Scientist: A leucine sits on one strand of this target, near a loop crowded with acidic residues. The protein is an SbsA Ig-like domain-containing protein from Cystobacterineae, possibly just one domain of it, and its partner is an 88-residue helical minibinder.

The target sequence: MRRLLWVGLLGCAGCLEPGDPFLSAADTKPPEVVSTEPGPGGTVSARGTVQILFSERMETRTLRPGIAVFEGRVEVPLTVTAPPELEGEDGVERGDVPSTITVSAEAGSFTPGTAYTLVLRTLLTDSQGNPLAQEVRVPFRTEP

The starting binder, our first template: QEDMSFEEFFRRYPLFFRLLREYFRERDPAFRRVTTPEELAEALIRKNRLRYALAFMVRELRRQPRSEEVQRIVREFFRLYLRYRRQQ

Structure prediction before any mutation:
């Protein structure tokens, strides 16, 4: 009568319900940068914003340190905005809702006709602490 | 391309139209009568479901991460979504 079946439990509080305990514990998949607007080599209005689509919800506290824009070697002061999350109604799984992050120059405008690099650092994590697997650099320009 | 509407997008990409329509029909009763690209676009806007449609597109990309075609389609939808948000 030994706990031969306890191997499935491993002393964990999570019962072996169909579905979640092992999948939650195994959810170590890194977040991904799905798209940016502008994309690599693209152009945006100097008064415009840079939009970043991540594959999932990102940890808010990592956004500001994890996102930079450079003009050459000079970092541009930024405002980083996350849109309000929907309340998770109506059949869409909340854990898979992508993050759309808006980046603008803190001064209200980038310099016109200027080359920039968006840098997305491995400091960026999802809400579970999984970091971006590799740094992403996106060159872009502003309109004259 | 910047002038493309959501209904034009769904006409151009009928596989994504059908998959997304089926996805919402199964999850939201407001979509049960949706049959055409125009009706899908209207319903997504009216029910504020464009963000969830974007989530579906991202999921499809993650299933086919090396498909340049899927990457372009998802990027195109993202641009439409961003344009829509700016107009709100």
């Amino acid at each position: 009568m030994r706990r031969l079946l306890w191997v499935g439990l491993l002393g964990c509080a999570g019962c072996l319900e169909p579905g979640d305990p092992f999948l939650s514990a195994a959810d170590t998949k890194p977040p991904e940068v799905v798209s940016t607007e502008p994309g690599p080599g693209g152009t945006v209005s100097a008064r415009g914003t840079v939009q970043i689509l991540f594959s999932e919800r990102m940890e808010t506290r990592t956004l500001r340190p994890g996102i930079a824009v450079f003009e050459g070697r000079v970092e541009v002061p930024l405002t980083v905005t996350a849109p309000p999350e929907l309340e998770g109604e109506d059949g869409v799984e909340r854990g898979d809702v992508p993050s759309t992050i808006t980046v603008s120059a803190e001064a209200g405008s980038f310099t016109p006709g200027t080359a920039y690099t968006l840098v997305l650092r491995t400091l960026l994590t999802d809400s579970q602490g999984n970091p971006l697997a590799q740094e992403v650099r996106v060159p872009f320009r502003t309109e004259p | 391309q910047e002038d493309m509407s959501f209904e034009e997008f769904f006409r151009r990409y009928p596989l994504f139209f059908r998959l997304l329509r089926e996805y919402f029909r199964e999850r939201d009763p407001a979509f049960r009568r949706v049959t055409t690209p125009e009706e899908l676009a209207e319903a997504l806007i009216r029910k504020n479901r464009l963000r969830y449609a974007l989530a579906f597109m991202v999921r499809e990309l993650r299933r086919q991460p090396r498909s340049e075609e899927v990457q372009r389609i998802v990027r195109e939808f993202f641009r439409l979504y961003l344009r829509y948000r700016r107009q709100q």

Colleague: That is the target's Leu53, and the loop includes its Glu89 and Asp90. Every structure and binding outcome here is computed, with nothing measured.

Scientist: The binder's Val70, in helix 5, has no lasting contact with the target. Can you tell me whether Val70Leu improves or worsens predicted binding?

Colleague: It improves it, and this mutant becomes the template. Leu70 also stays off the target, and the binder's Arg62 loses its contact with target Lys29. Leucine generally suits helices better than valine, so the benefit may lie within the binder.

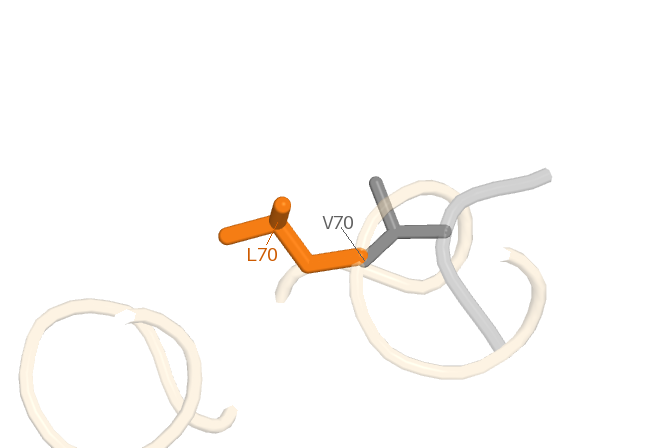
Val70Leu, with no target residue near enough to draw; in close-ups the old side chain is gray, the new one orange and target residues blue. In every panel, a dashed line is a polar contact in that particular model; the text counts only contacts that most of the models share.

Scientist: Arg27 in helix 2 grazes the target's Asp90, and Pro65 in a loop brushes its Lys29 and Glu32. If the binder carried Arg27Asn and Pro65Lys, would binding get stronger?

Colleague: No, it is predicted to weaken, so the template stays. Neither new residue holds a contact, the binder shifts, and its Val58 leaves target Leu53. Losing a positive charge by the acidic loop or a stiffening proline could matter, but the pair can't be separated.

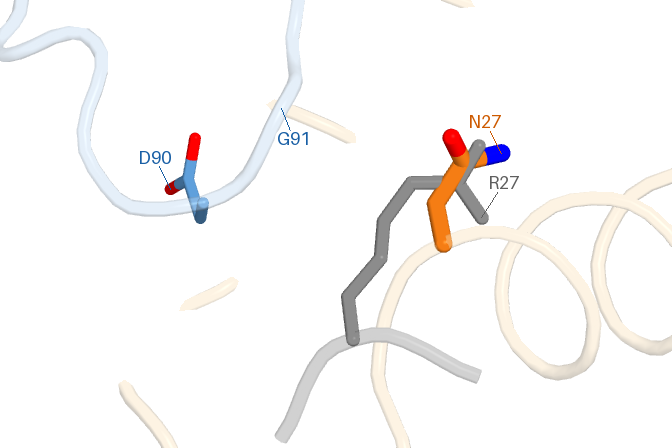
Arg27Asn, with the target's Asp90 and Gly91.

Scientist: Ala55 in helix 4 rests on target Pro98, and Leu82 in helix 5 on target Glu37 and Gln51. Do Ala55Leu and Leu82Asn together weaken binding?

Colleague: In the prediction they do, and both are dropped. Leu55 reaches the target's Val97 as well as Pro98, while Asn82 keeps only Gln51. The binder moves, and its Phe78 trades target Thr100 for Thr36. Added bulk at 55 or lost nonpolar surface at 82 could be responsible.

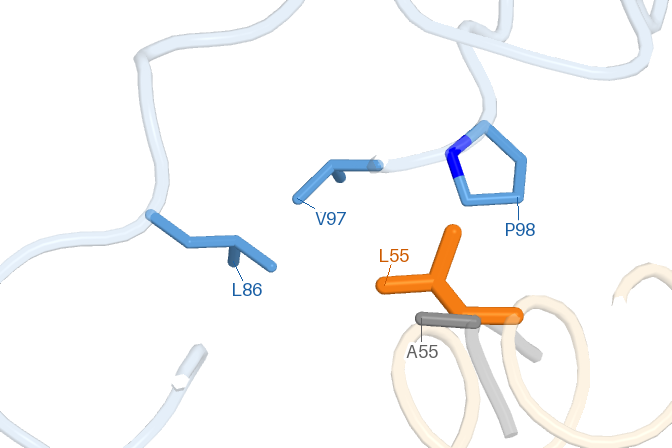
Ala55Leu, with the target's Leu86, Val97 and Pro98.

Scientist: Arg85 in helix 5 hydrogen-bonds to the target's Gln51 and Thr102. Does Arg85Ala improve or worsen things?

Colleague: Neither; it looks neutral in the model, and the template keeps arginine. Alanine loses those bonds and the pose adjusts. They may be worth little because water can satisfy the same polar groups.

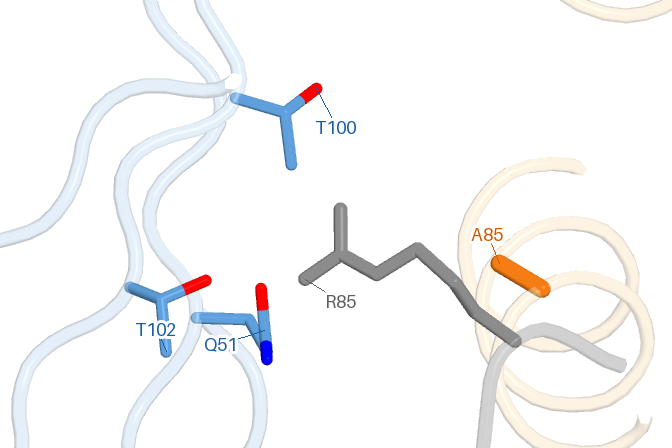
Arg85Ala, with the target's Gln51, Thr100 and Thr102.

Scientist: Arg62 in helix 4 forms a salt bridge with target Asp27 and lies against target Ser55. Would Arg62Gln make binding stronger?

Colleague: No, predicted binding stays about the same, so it isn't kept. Gln62 hydrogen-bonds to the target's Glu32 in a shifted pose. One polar contact seems able to replace another here.

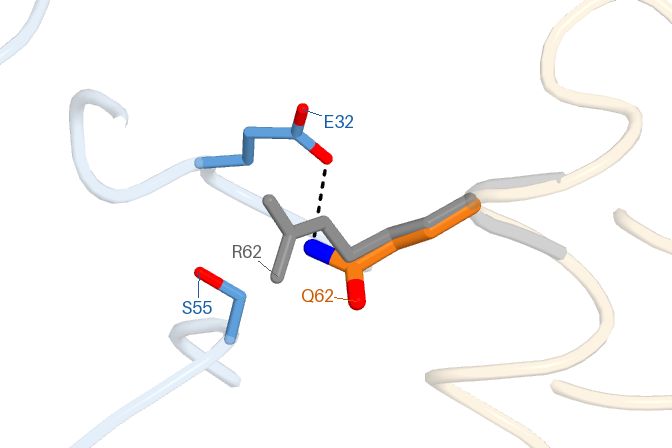
Arg62Gln, with the target's Glu32 and Ser55 and the old binder laid onto the new pose.

Scientist: Val58, also in helix 4, nestles against the target's Leu53, Ser55 and Pro98. Does Val58Lys weaken binding?

Colleague: Yes, the predicted loss is large, and valine stays. No reliable arrangement of the complex emerges, so there are no new contacts to read. A long, charged side chain probably fits poorly where valine covers a largely nonpolar patch.

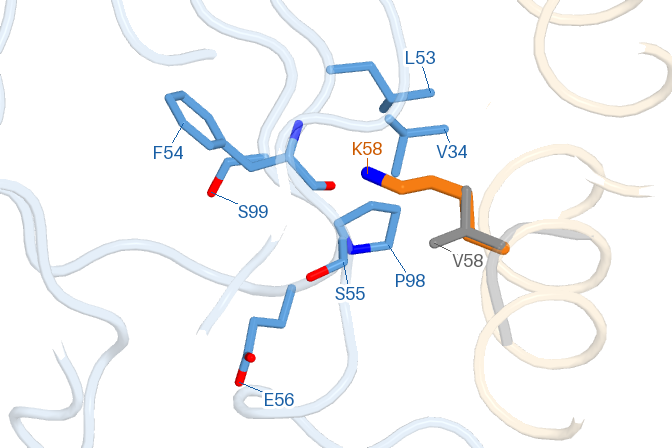
Val58Lys laid onto the earlier design's pose, with target residues including Leu53, Ser55 and Pro98.

Scientist: The binder's Arg51 touches target Leu86 and hydrogen-bonds to the backbone of target Pro84. Is Arg51Met an improvement or a setback?

Colleague: Neither, by prediction, and the template is unchanged. Met51 lies against the target's Leu86, Pro98 and Thr100, but the binder shifts and its Val58 slips off target Leu53. New nonpolar contact may just offset what is lost.

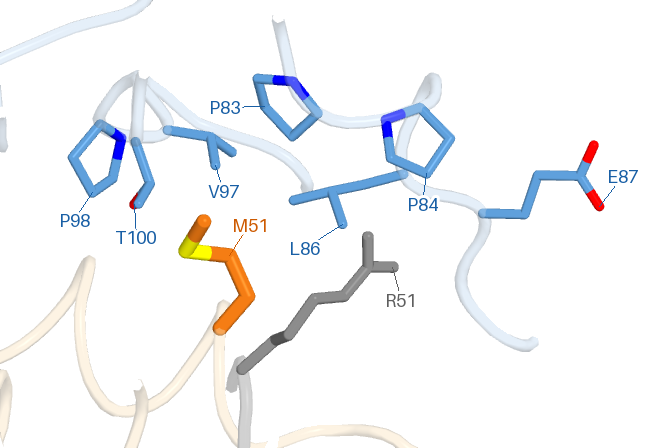
Arg51Met, with target residues including Pro84, Leu86, Pro98 and Thr100.

Scientist: Back to Arg27 and its light touch on target Asp90. If the binder carried Arg27Lys, would it bind more strongly?

Colleague: No, modelled binding is about level, so arginine remains. Lys27 settles against the target's Gly91 as the pose moves. It preserves the positive charge near the acidic loop, which may be why the swap is tolerated.

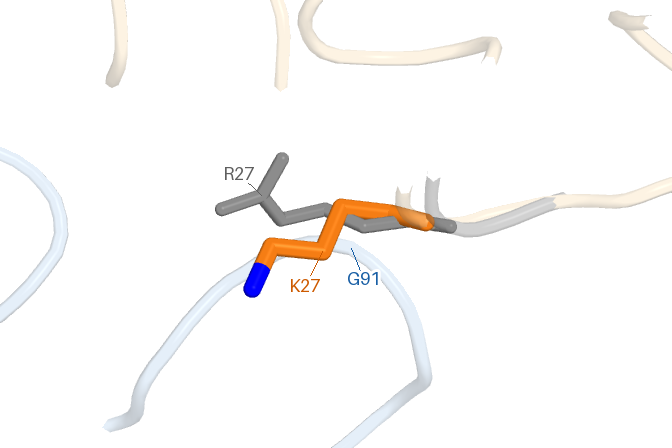
Arg27Lys, with the target's Gly91 and the old binder laid onto the new pose.

Scientist: Arg79 in helix 5 lies along the target's Glu37 and forms a salt bridge with it. Does Arg79Trp weaken binding?

Colleague: Yes, it is predicted to, and the mutant is set aside. Trp79 only skims Glu37, and the binder shifts. A rigid, uncharged ring is probably a poor substitute for a flexible cation beside that carboxylate.

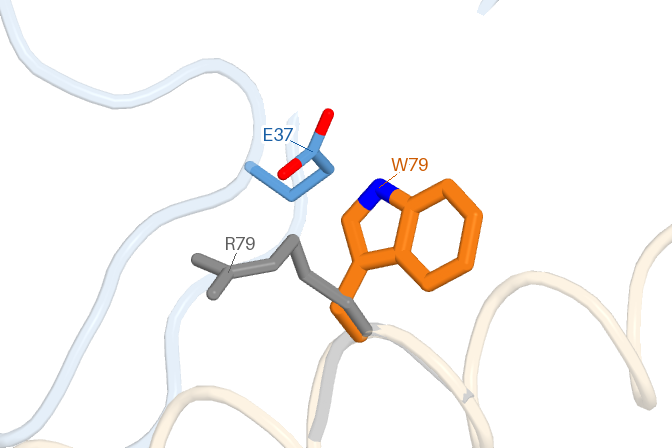
Arg79Trp, with the target's Glu37 and the old binder laid onto the new pose.

Scientist: The template still has Val58 on target Leu53, Ser55 and Pro98. Does Val58Ala improve or worsen binding?

Colleague: It worsens the prediction, though less than lysine does, and valine stays again. Ala58 touches only the target's Val34, and in the altered pose the binder's Tyr52 leaves target Leu86. Together the two mutants suggest this spot needs a nonpolar side chain big enough to fill it.

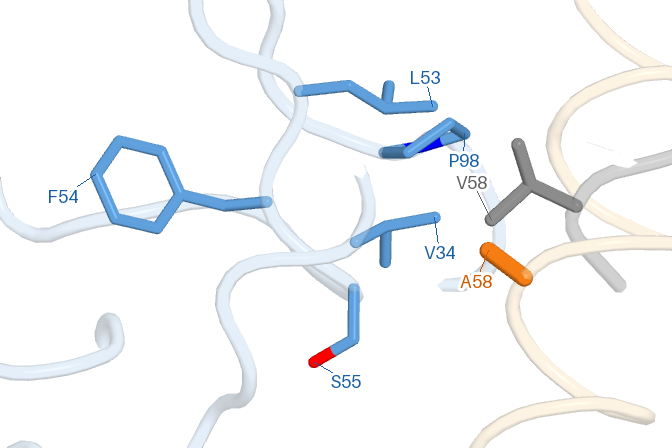
Val58Ala, with target residues including Val34, Leu53, Ser55 and Pro98.

Scientist: Phe78 in helix 5 spreads across the target's Ser35, Glu37, Gln51, Leu53 and Thr100. Would binding get stronger with Phe78His?

Colleague: No, it is expected to weaken sharply, so phenylalanine stays. The model can't place this mutant on the target with confidence. Histidine is smaller and more polar, and presumably can't replace a hydrophobic ring covering Leu53 and the carbon atoms of its neighbors.

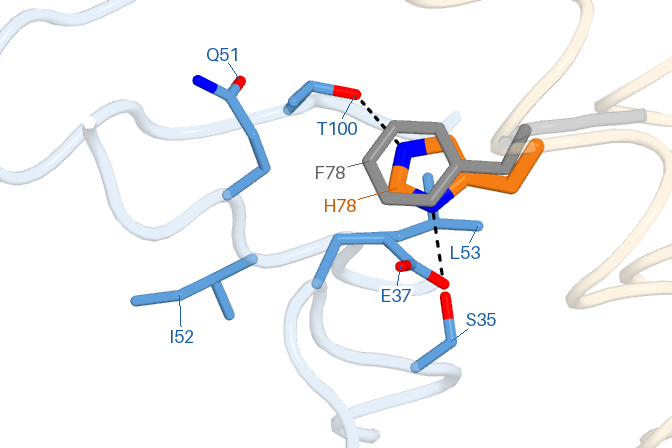
Phe78His, with target residues including Ser35, Glu37, Gln51, Leu53 and Thr100.

Scientist: Arg59 in helix 4 has no persistent partner on the target. Does Arg59Gln weaken binding?

Colleague: No, predicted binding looks unaffected, and the template stands. Gln59 just brushes the target's Asp96 in a shifted pose. The arginine apparently has little to lose.

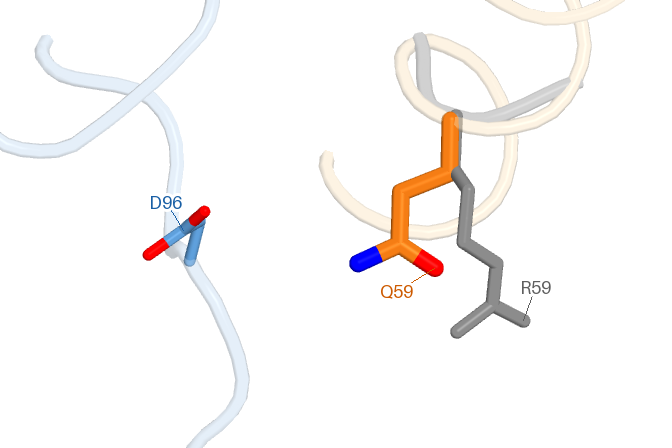
Arg59Gln, with the target's Asp96 and the old binder laid onto the new pose.

Scientist: Leu82 sits against target Glu37 and Gln51. Can you tell me whether Leu82Val improves or worsens binding?

Colleague: It improves predicted binding and joins the template. Val82 keeps both partners. The binder's Arg75 gains a hydrogen bond to the backbone of target Val34, and its Phe78 reaches target Thr36, although its Arg85 lets go of target Gln51. A shorter, still nonpolar side chain may let helix 5 sit better on the strands.

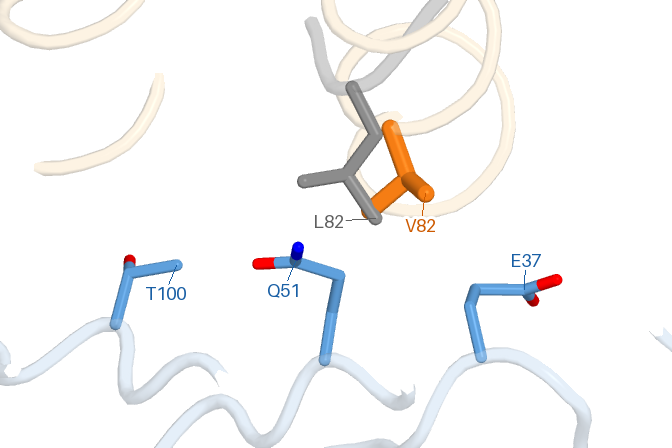
Leu82Val, with the target's Glu37, Gln51 and Thr100.

Scientist: Arg51 still meets target Leu86 and the Pro84 backbone. If the binder carried Arg51Trp, would binding strengthen?

Colleague: No, it stays about the same in the model, and arginine is retained. Trp51 covers the target's Glu85, Leu86, Val97 and Pro98, but the binder moves and its Tyr23 and Arg27 lose target Gly91. As with methionine, wider contact here seems to be offset elsewhere.

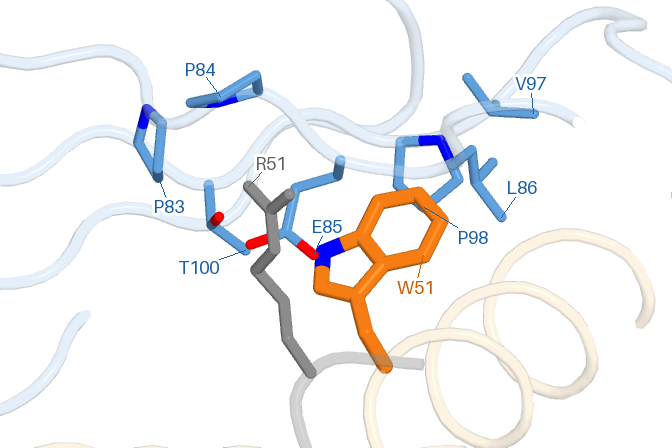
Arg51Trp, with target residues including Glu85, Leu86, Val97 and Pro98.

Scientist: Asp28, in a binder loop, lies close to the like charge of target Glu89. Does Asp28Asn weaken binding?

Colleague: No, it is predicted to strengthen it, and this is the new template. Asn28 hydrogen-bonds to the target's Asp90. The binder's Tyr23 moves its backbone-directed hydrogen bond from target Gly91 to Asp90, which the binder's Phe24 now touches too. The amide likely helps by removing repulsion and supplying a donor with almost no change in size.

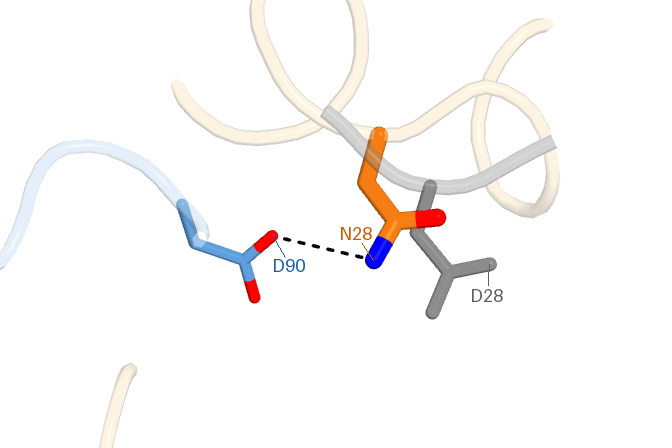
Asp28Asn, with the target's Asp90.

Scientist: Leu15 in helix 2 and Glu42 in helix 3 have no regular contact with the target. Do Leu15Asn and Glu42Asp together improve or worsen binding?

Colleague: They improve the prediction, and both enter the template. Neither new residue engages the target, and the binder's Tyr52 loses a hydrogen bond to the backbone of target Glu87. The contacts don't explain the gain, and neither mutation can be credited alone.

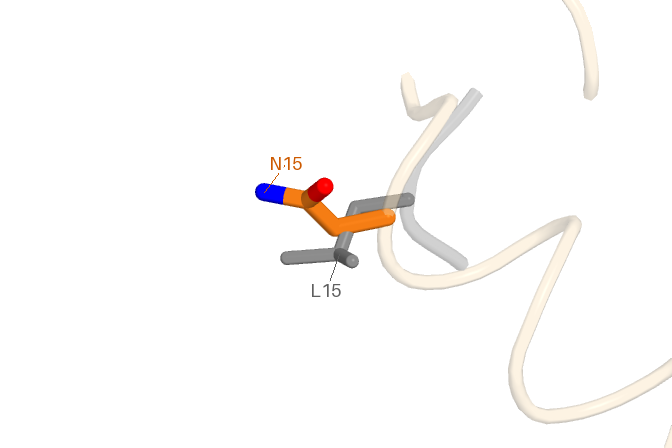
Leu15Asn, with no target residue near enough to draw.

Scientist: Glu26 in helix 2 also has no settled target contact. Would Glu26Arg make binding stronger?

Colleague: No, computed binding hardly changes, so glutamate stays. Arg26 finds no partner either. Adding positive charge seems to do little without an acidic group to pair with.

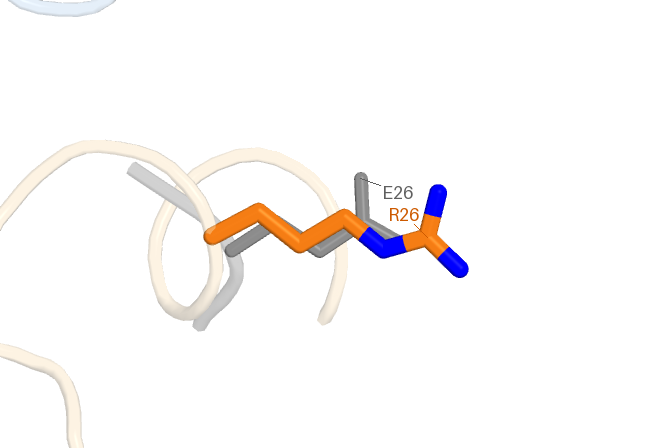
Glu26Arg, with no target residue near enough to draw.

Scientist: Which design comes out best overall?

Colleague: The template carrying Leu15Asn, Asp28Asn, Glu42Asp, Val70Leu and Leu82Val. It is predicted to bind far better than the start, with a confidently modelled interface.

Its sequence: QEDMSFEEFFRRYPNFFRLLREYFRERNPAFRRVTTPEELADALIRKNRLRYALAFMVRELRRQPRSEELQRIVREFFRLYVRYRRQQ

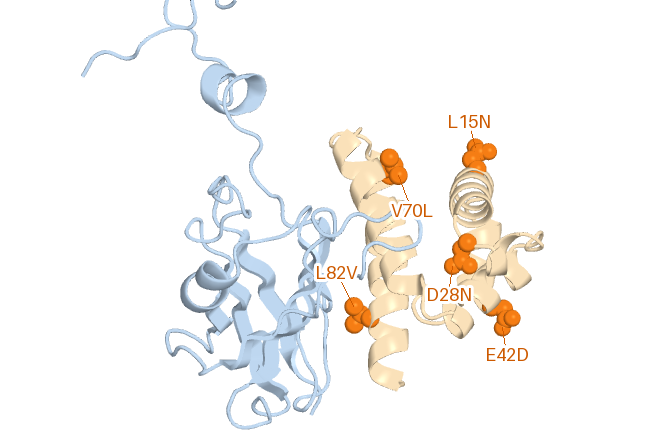
The whole final complex, with the target pale blue, the binder pale orange and side chains that differ from the start as orange spheres.

Scientist: What does this target want from a binder?

Colleague: The predictions favor hydrophobic cover around the target's Leu53, from a phenylalanine at binder position 78 and a valine at 58. Beside them, they favor valine over leucine at 82, and arginine over tryptophan at 79, facing target Glu37.

At the acidic loop, they favor a neutral hydrogen-bond donor at binder position 28. The binder's Tyr23, Phe24, Arg27, Arg49 and Tyr52 also gather around target Asp90, though of those only position 27 is varied. Binder positions 26, 51, 59, 62 and 85 tolerate the replacements tried, and changes away from the interface can help for less clear reasons.

The things to avoid, by these predictions, are a charged or undersized residue at 58, a polar ring at 78, a bulky aromatic in place of Arg79, and a negative charge next to the target's Glu89 and Asp90.